The target was a bacterial nucleoid-associated protein.

Target sequence: MSILDQGKMLLKAKQMQKELKNIEVEAQSGDGSITVVVNGEMHLKELTLDESFLKPENKRQLEKNIQQTISEAMSRAQAITAEKTREIMKGMNLNIPGL

Starting antibody Fv, numbered sequentially along its heavy (H:) and light (L:) chains: VH: EVQLQQSGAELVKPGASVKLSCTASGFTVSNNIMHWVKQRPEQGLEWIGRIRLSKGDIKYDPKFQGKATITADTSSNTAYLQLSSLTSEDTAVYYCARGYIMNYWGQGTTLTVSS VL: DIVLTQSQKFMSTSVGDRVSVTCKASQNLYGALAWYQQKPGQSPKALIYSVSNRFSGVPDRFTGSGSGTDFTLTISNVQSEDLAEYFCQQYNRSSSTFGGGTKLEIK

Folding the sequences together gives this model.
Amino acid sequence: MSILDQGKMLLKAKQMQKELKNIEVEAQSGDGSITVVVNGEMHLKELTLDESFLKPENKRQLEKNIQQTISEAMSRAQAITAEKTREIMKGMNLNIPGL
Amino acid sequence: EVQLQQSGAELVKPGASVKLSCTASGFTVSNNIMHWVKQRPEQGLEWIGRIRLSKGDIKYDPKFQGKATITADTSSNTAYLQLSSLTSEDTAVYYCARGYIMNYWGQGTTLTVSS
Amino acid sequence: DIVLTQSQKFMSTSVGDRVSVTCKASQNLYGALAWYQQKPGQSPKALIYSVSNRFSGVPDRFTGSGSGTDFTLTISNVQSEDLAEYFCQQYNRSSSTFGGGTKLEIK
């Protein structure tokens, strides 16, 4: 692999990371108490709680809702990111095993 | 209690502009996702776009680019939909809705565009 | 652009029946599908999110199912108050689209 080929692969990896960072997934709990945003790099970009649910008696339910909503958002982001990664690799005529 | 109160019915002429309002109570408009949805008679729901003012997040369906402008005002706790260059195709009921999944809806505003 | 197709625009049923409203997506939704009910003269009401999860206060006779691109809203033991139009909605990206709607008539 030439030095030029290594440089092209590095630029392509940086471009893909920028595209993945721009993928955002939003999820909400069923009672509307929790909204989250996760990006294609699996960073939690936002966690919003409805103030009307901030009561001591709701503590356990809020903890469950937060965990479930974050898990849903991450699972969807991971699936979308995997599909986008495969499309980018095919468009640039590269096949990376495990992607 | 979460409520969305929309402005009253509008009768306007082709070529004019109109600005519809949606005033919230029970939550802060700027910290929430506010959507606008169009429904023509005998037709389904069409998503126009959304705003979350605190994040600078404004998105439109491509069909409404250039037609619709969505804004919000924190001091009045109100979201707005402005429609420009009105035609008969803009005659519809317009809903505002709150939430990532639209679980709170306003009562709708009827817009009639007629010569 | 994601297109949602509800192939039946009208359905007729009787109280006590079981009815299924279908929704087909042009691409995988990754579980980001909701169902709405709109009764005559009313605003839409959210019924189901994430394919199968009911919102609070929605009767358990409303069930959602499906995966990928094929989704179903099933109404068991149909009641007269279920006279409405039903819409699917996708929200797997920062934009959203609705299906064309299915009007349910009850004899």
């Amino acid at each position: 692999m030439s030095i030029l080929d290594q440089g092209k692969m590095l630029l392509k990896a940086k471009q893909m990371q920028k595209e993945l960072k721009n993928i955002e997934v939003e999820a909400q709990s069923g009672d509307g108490s929790i909204t989250v945003v996760v990006n294609g790099e699996m960073h939690l970009k936002e966690l919003t709680l409805d103030e009307s649910f901030l009561k001591p008696e709701n503590k356990r339910q809020l903890e469950k809702n937060i965990q479930q909503t974050i898990s849903e958002a991450m699972s969807r982001a991971q699936a979308i990111t995997a599909e986008k990664t495969r499309e980018i690799m095919k468009g640039m005529n590269l096949n990376i095993p495990g992607l | 209690e979460v409520q969305l109160q929309q402005s009253g019915a509008e009768l306007v002429k082709p070529g004019a502009s109109v600005k519809l309002s949606c005033t919230a109570s029970g939550f802060t408009v700027s910290n929430n996702i506010m959507h606008w949805v169009k429904q023509r008679p005998e037709q389904g729901l069409e998503w126009i776009g959304r705003i979350r003012l605190s994040k600078g997040d404004i998105k439109y369906d491509p069909k409404f680019q250039g037609k619709a402008t969505i804004t919000a005002d924190t001091s009045s706790n109100t979201a707005y939909l402005q429609l420009s260059s009105l035609t008969s195709e803009d005659t519809a009921v317009y809903y505002c809705a709150r939430g990532y999944i639209m679980n709170y809806w306003g009562q709708g505003t009827t817009l009639t565009v007629s010569s | 652009d994601i297109v949602l197709t509800q192939s039946q625009k009208f359905m007729s049923t009787s109280v006590g029946d079981r009815v299924s409203v279908t929704c087909k997506a042009s691409q995988n939704l990754y579980g980001a599908l909701a169902w709405y009910q709109q009764k005559p003269g009313q605003s839409p009401k959210a019924l189901i999110y994430s394919v199968s999860n009911r919102f609070s206060g929605v009767p358990d006779r409303f069930t959602g199912s499906g995966s990928g691109t094929d989704f179903t809203l099933t109404i068991s033991n149909v009641q007269s108050e279920d006279l409405a139009e039903y819409f699917c909605q996708q929200y797997n990206r920062s934009s959203s689209t609705f299906g064309g709607g299915t009007k349910l008539e009850i004899k």

All structures and binding effects described here were predicted computationally, and none was measured in an experiment.

## Design 1: H:Y100M/L:Y30W

The pair H:Y100M/L:Y30W left predicted binding about the same. In CDR-H3, H:Met100 lay against target Glu26, Ala27 and Gln28 as the tyrosine had, but traded hydrogen bonds to Arg76 and the Glu26 backbone for one from its own backbone to Gln28. In CDR-L1, L:Trp30 still covered target Ala79 and Ile80, and packed against Glu83 instead of hydrogen bonding to it. Neither tyrosine hydroxyl seemed essential. The starting Fv remained the working design.

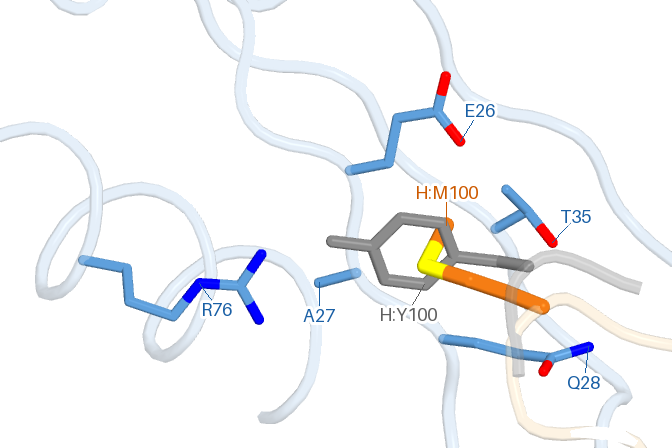
H:Y100M beside target Glu26, Ala27, Gln28 and Arg76, with the old side chain gray, the new one orange and target residues blue. Only one of the repeated predictions is pictured each time, with dashes for its possible hydrogen bonds; the text goes by what most predictions agree on, which may be fewer bonds.

## Design 2: L:F55Y

Computed binding hardly moved with L:F55Y, which was not kept. Either ring at this CDR-L2 position rested on target Gly30, and the added hydroxyl found no partner on the target. Elsewhere, L:Tyr30 lost its hydrogen bond to target Glu83.

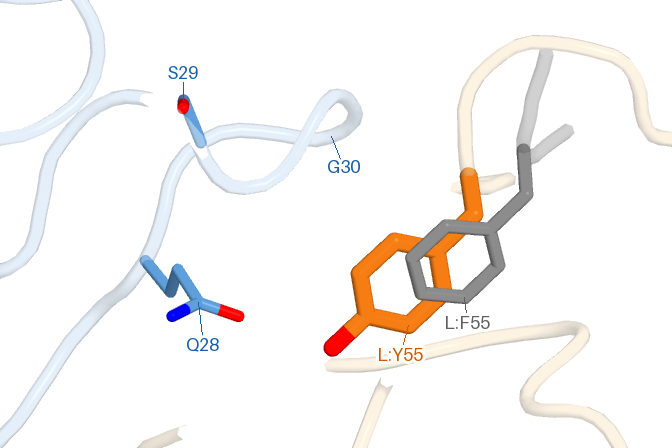
L:F55Y beside target Gln28, Ser29 and Gly30.

## Design 3: H:R52Y/L:Y91N

With H:R52Y/L:Y91N, the Fv was predicted to bind about as well as before. In CDR-H2, H:Arg52 had formed a salt bridge to target Glu46, whereas tyrosine only grazed Thr48. In CDR-L3, L:Asn91 gave up a faint contact with target Arg76, while L:Tyr30 gained packing on Glu83. The salt bridge appeared dispensable in this combination, and the working design stood.

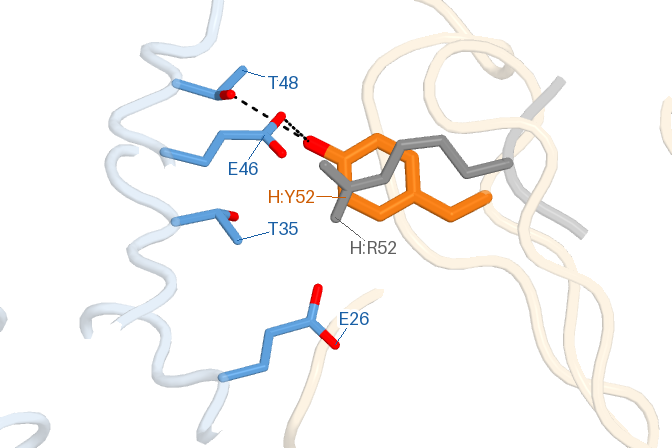
H:R52Y near target Glu26, Thr35, Glu46 and Thr48.

## Design 4: H:D57N/L:Y49W/L:F55E

The triple replacement H:D57N/L:Y49W/L:F55E was predicted to bind worse, and the complex could not be modelled reliably. Neutralizing H:Asp57 should have eased repulsion from target Glu26. However, framework residue L:Tyr49 had packed on target Ser29 and Gly30 and hydrogen bonded to the Gly30 backbone, with L:Phe55 covering the same glycine. Extra bulk or a carboxylate beside this loop may have outweighed any relief.

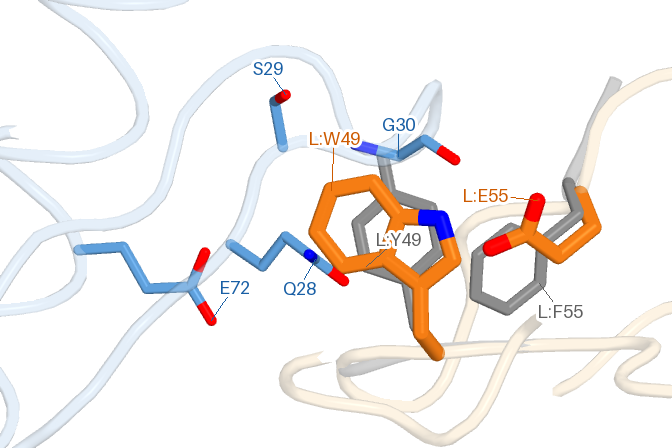
L:Y49W/L:F55E laid onto the earlier design's pose, near target Ser29, Gly30 and Glu72.

## Design 5: L:A32V

L:A32V made no appreciable difference to predicted binding. The CDR-L1 alanine had scarcely reached target Arg76, whereas valine packed against it, and L:Tyr30 added packing on target Glu83. There was apparently room for the larger side chain but little to gain, and alanine stayed.

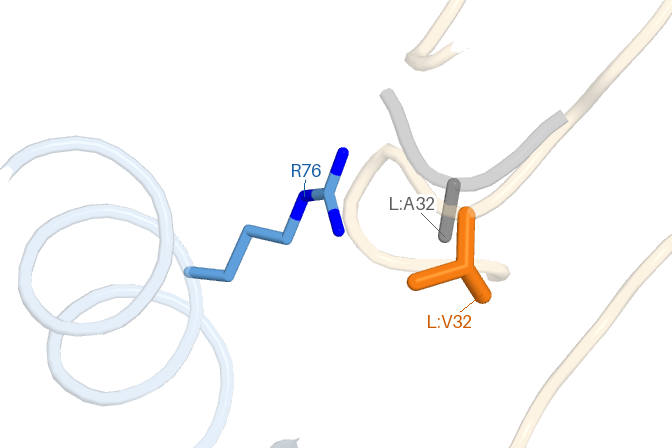
L:A32V beside target Arg76.

## Design 6: H:Y100R/L:Y30D

Predicted binding was weaker for H:Y100R/L:Y30D, which yielded no trustworthy pose. Both replacements put charges where rings had packed, H:Tyr100 along the target strand from Glu26 to Gln28 and L:Tyr30 on helical Ala79 and Ile80. The arginine might have been repelled by target Arg76, or the aspartate by Glu83, but their effects could not be separated.

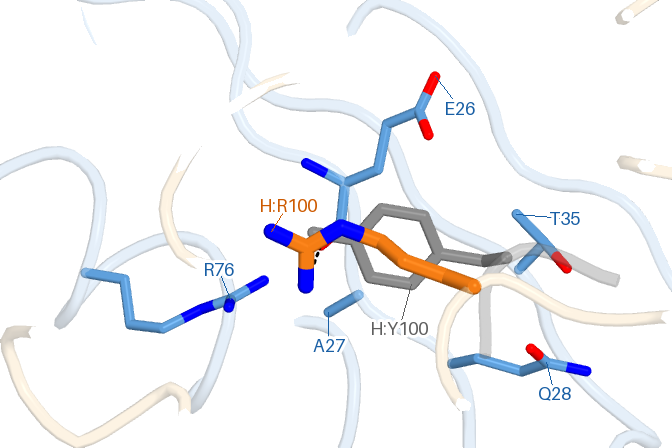
H:Y100R near target Glu26, Ala27, Gln28 and Arg76.

## Design 7: H:R52K/L:Y30F

H:R52K/L:Y30F was predicted to bind more tightly and became the working design. Where H:Arg52 had paired only with target Glu46, lysine bridged both Glu26 and Glu46. L:Phe30 gave up the hydrogen bond to target Glu83, but its packing extended from Ala79 and Ile80 to Arg76 and Glu83. A compact positive group between carboxylates and a plain ring along a helix face were both plausible contributors, though neither was tested alone.

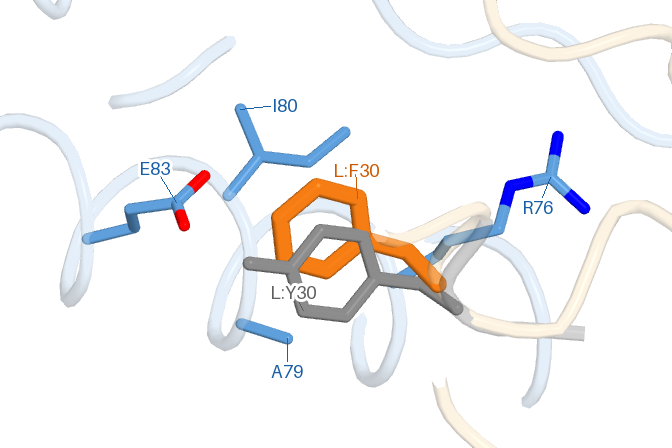
L:Y30F beside target Arg76, Ala79, Ile80 and Glu83.

## Design 8: H:N103D/L:F30I/L:F55S

Computed binding went down sharply with H:N103D/L:F30I/L:F55S. No dependable pose emerged, leaving only the old contacts as clues. The light chain lost the rings that had covered the target helix and Gly30. In CDR-H3, H:Asn103 had skimmed target Gly30, Asp31 and Gly32, so an aspartate there may have added repulsion to the lost packing.

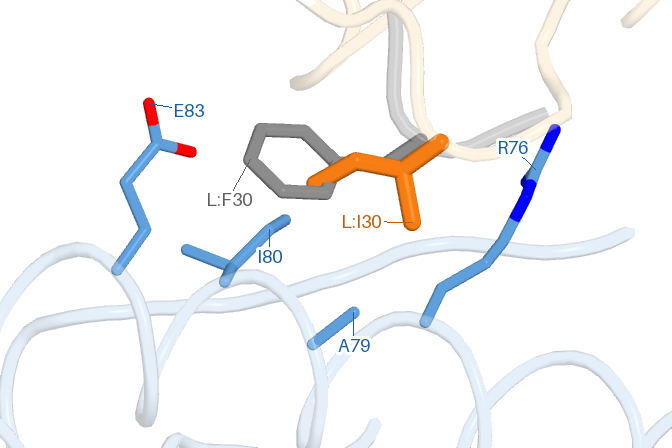
L:F30I near target Arg76, Ala79, Ile80 and Glu83.

## Design 9: H:N31D/H:Y100N/L:Y49R

The Fv carrying H:N31D/H:Y100N/L:Y49R was expected to be a stronger binder, and all three replacements were carried forward. In CDR-H1, H:Asn31 had made no lasting contact. Aspartate packed on target Thr48, Leu49 and Asp50 and hydrogen bonded to the Glu51 backbone, despite the nearby negative charges of Asp50 and Glu51.

H:Asn100 kept the backbone-mediated hydrogen bonds with target Glu26 and Gln28 but lost the tyrosine's packing and its bond to Arg76. L:Arg49 merely brushed target Gly30, where tyrosine had packed and hydrogen bonded. Meanwhile H:Ile33 settled onto target Glu26, and H:Lys55 lost a salt bridge to Glu46. Closer engagement of CDR-H1 may have outweighed the losses, but no single replacement could be credited.

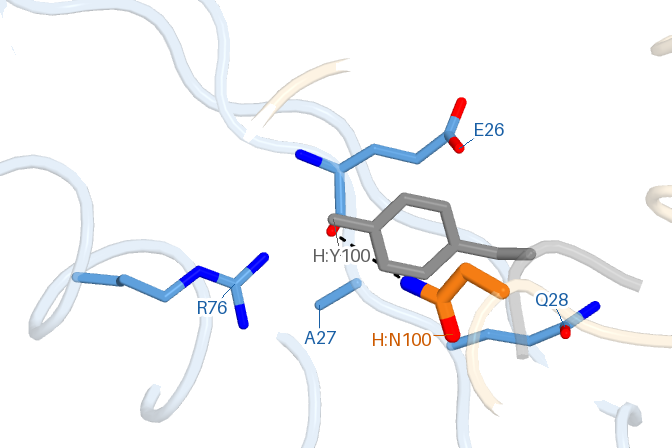
H:Y100N beside target Glu26, Ala27, Gln28 and Arg76.

## Design 10: H:D31N/H:D57E/L:F30Y

H:D31N/H:D57E/L:F30Y weakened predicted binding. H:Asn31 still packed on target Thr48 and Asp50 but lost Leu49 and the Glu51 backbone bond. L:Tyr30 regained its hydrogen bond to target Glu83 while losing packing on Arg76. Neither H:Asp57 nor H:Glu57 engaged the target steadily, so one or both reversions were the likelier cause.

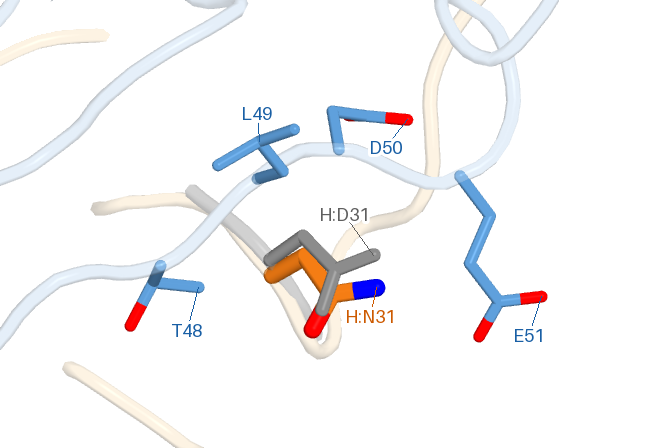
H:D31N beside target Thr48, Leu49, Asp50 and Glu51.

## Design 11: H:I101P

With H:I101P alone, computed binding went up, making this the working design. Direct contacts did not explain it, since isoleucine had only grazed target Gln28 and proline made no consistent contact. Its neighbors changed, however. H:Asn100 gained a hydrogen bond to target Glu26, H:Asn103 exchanged one to the Gly30 backbone for one to Gln28, and L:Arg49 packed on Gly30. Proline restricts the backbone and may have held CDR-H3 in a shape suited to the target strand.

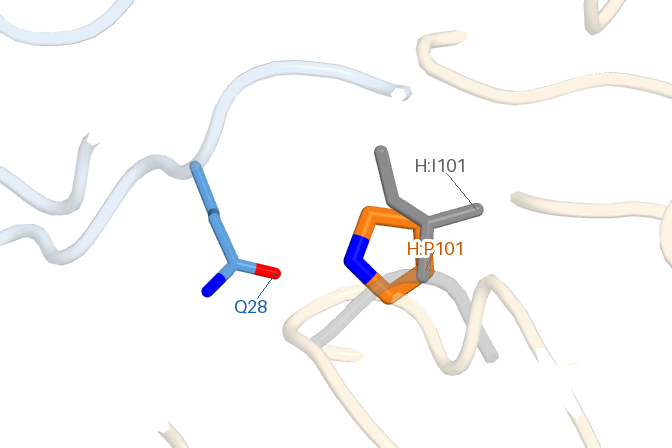
H:I101P near target Gln28.

## Design 12: L:R49F/L:N92G

The pair L:R49F/L:N92G was predicted to bind far more weakly. In the working design, L:Arg49 both packed on target Gly30 and formed a salt bridge to Glu72, and phenylalanine did neither. L:Gly92 swapped a marginal contact with target Ile80 for equally faint ones with Glu24, Glu26 and Arg76. Although CDR-H1 gained packing, H:Asn103 lost its bond to target Gln28 and L:Phe55 left Gly30. Losing the arginine probably mattered, though glycine could also have loosened CDR-L3.

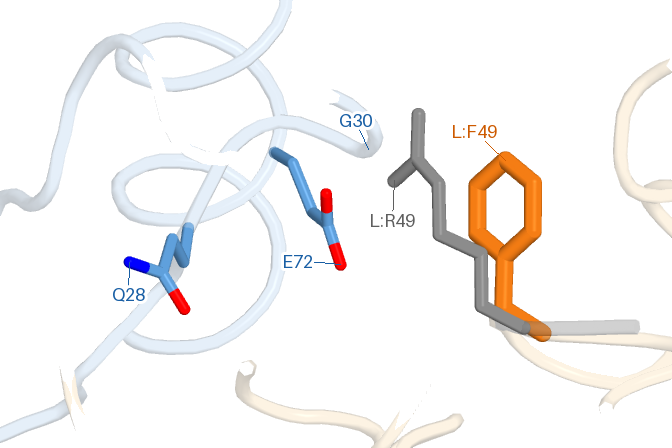
L:R49F near target Gln28, Gly30 and Glu72.

## Design 13: L:Y91W

The single replacement L:Y91W was expected to give a weaker binder. Both rings made only glancing contacts, tyrosine with target Glu72 and Arg76, tryptophan with Glu26 and Arg76. Around them, L:Ala32 lost its packing on target Arg76, and H:Asn103 switched from Gln28 back to the Gly30 backbone. The larger ring seemed to unsettle the interface, despite a new bond from the L:Phe30 backbone to target Arg76.

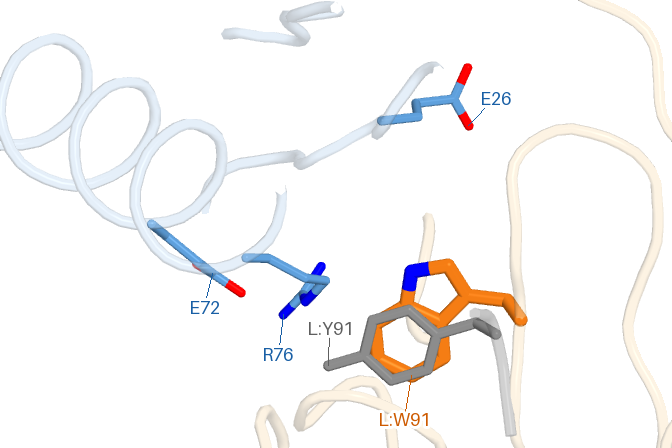
L:Y91W near target Glu26, Glu72 and Arg76.

## Design 14: H:F27L/L:F30S

For H:F27L/L:F30S, predicted binding was much weaker, and the Fv could not be placed with confidence. H:Phe27 in CDR-H1 had only skirted target Asp50, Ser52 and Phe53, whereas L:Phe30 had covered Arg76, Ala79, Ile80 and Glu83. A small polar serine could hardly replace that surface, making it the likelier cause, although leucine might have altered the support for CDR-H1.

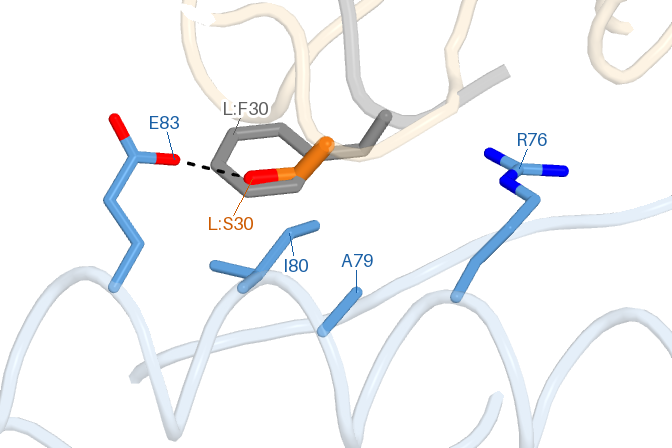
L:F30S near target Arg76, Ala79, Ile80 and Glu83.

## Design 15: H:G99R/L:F55Y/L:N92Y

H:G99R/L:F55Y/L:N92Y was predicted to bind far worse, even though each new side chain gained contacts. H:Gly99 had just reached target Gln28, while arginine formed a salt bridge to Asp50 and hydrogen bonds to Thr35 and the Gly32 backbone. L:Tyr55 added target Gln28 to its Gly30 contact, and L:Tyr92 packed on Ile80, which asparagine had only brushed. But the pose shifted, and H:Thr28 lost its hydrogen bonds to target Asp50. Since L:F55Y alone had been neutral earlier, the bulk added at the other sites may have displaced the Fv.

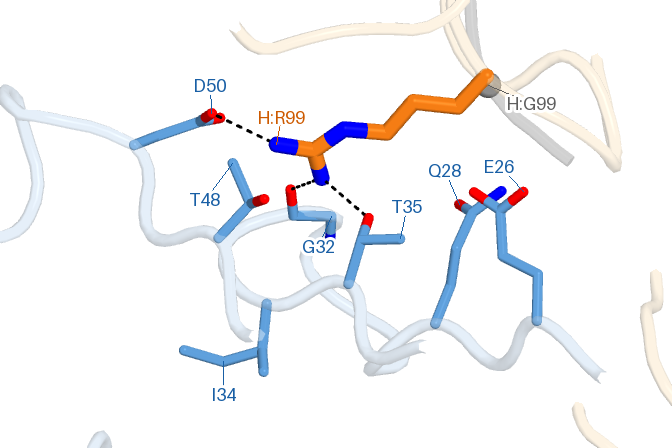
H:G99R with the old binder laid onto the new pose, near target Gln28, Gly32, Thr35 and Asp50.

## Design 16: H:T28F/H:D31P

Computed binding fell steeply with H:T28F/H:D31P. H:Thr28 had hydrogen bonded to target Asp50 through both backbone and hydroxyl, and H:Asp31 had packed on Asp50 and bonded to the Glu51 backbone. Phenylalanine and proline, neither with a polar side chain, hardly met Asp50. The pose moved, and H:Asn32, H:Arg98 and H:Asn100 also lost hydrogen bonds, suggesting that CDR-H1 helped position the whole heavy chain.

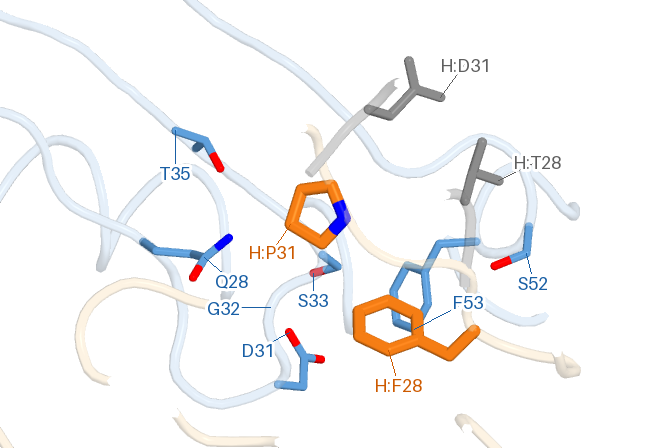
H:T28F/H:D31P near target Asp31, Gly32, Thr35, Ser52 and Phe53.

## Design 17: H:G26H/H:T28H/L:Y91E

The combination H:G26H/H:T28H/L:Y91E was expected to be a much weaker binder. H:His26, like glycine, stayed at the fringe near target Ser52. H:His28 packed on target Glu51 but forfeited the threonine's bonds to Asp50. L:Glu91 put a negative charge beside target Glu72, where tyrosine had sat lightly. L:Arg49 and L:Phe55 also came off target Gly30. Lost hydrogen bonds and repulsion probably outweighed a new salt bridge from L:Arg93 to target Glu24.

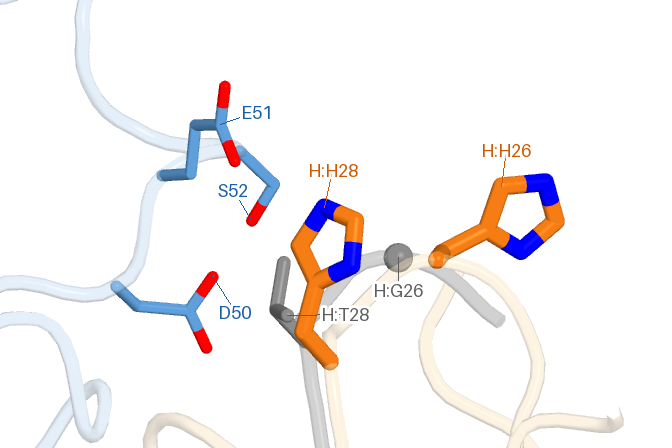
H:G26H/H:T28H near target Asp50, Glu51 and Ser52.

## What the predictions favored

Design 11 was the best overall and was predicted to bind far better than the start, with a confidently modelled interface. It carried H:N31D/H:R52K/H:Y100N/H:I101P/L:Y30F/L:Y49R.

Final sequence: VH: EVQLQQSGAELVKPGASVKLSCTASGFTVSDNIMHWVKQRPEQGLEWIGRIKLSKGDIKYDPKFQGKATITADTSSNTAYLQLSSLTSEDTAVYYCARGNPMNYWGQGTTLTVSS VL: DIVLTQSQKFMSTSVGDRVSVTCKASQNLFGALAWYQQKPGQSPKALIRSVSNRFSGVPDRFTGSGSGTDFTLTISNVQSEDLAEYFCQQYNRSSSTFGGGTKLEIK

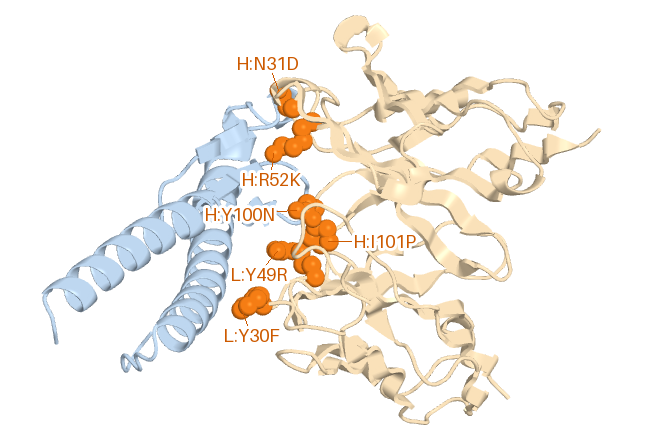
The final complex, with the target pale blue, the binder pale orange and side chains that differ from the start as orange spheres.

On the heavy chain, the predictions favored short polar side chains that hydrogen bonded to the target's strands and loops. H:Thr28 and H:Asn32 held target Asp50, H:Asp31 reached the Glu51 backbone, and H:Asn100 and H:Asn103 engaged Glu26 and Gln28, probably steadied by H:Pro101. Positive charges suited particular acidic sites, with H:Lys52 between target Glu26 and Glu46 and L:Arg49 joining L:Ser50 at Glu72. Aromatic rings supplied packing, L:Phe30 on the target helix from Arg76 to Glu83 and L:Phe55 on Gly30.

The predictions disfavored designs that removed either ring, gave up H:Thr28 or L:Arg49, put arginine in place of H:Gly99, or replaced L:Tyr91 with tryptophan or glutamate. Apart from the tryptophan, those cautions rested on combined replacements. Preserving the hydrogen bonds around target Asp50 and Gln28 appeared to matter more than adding contacts elsewhere.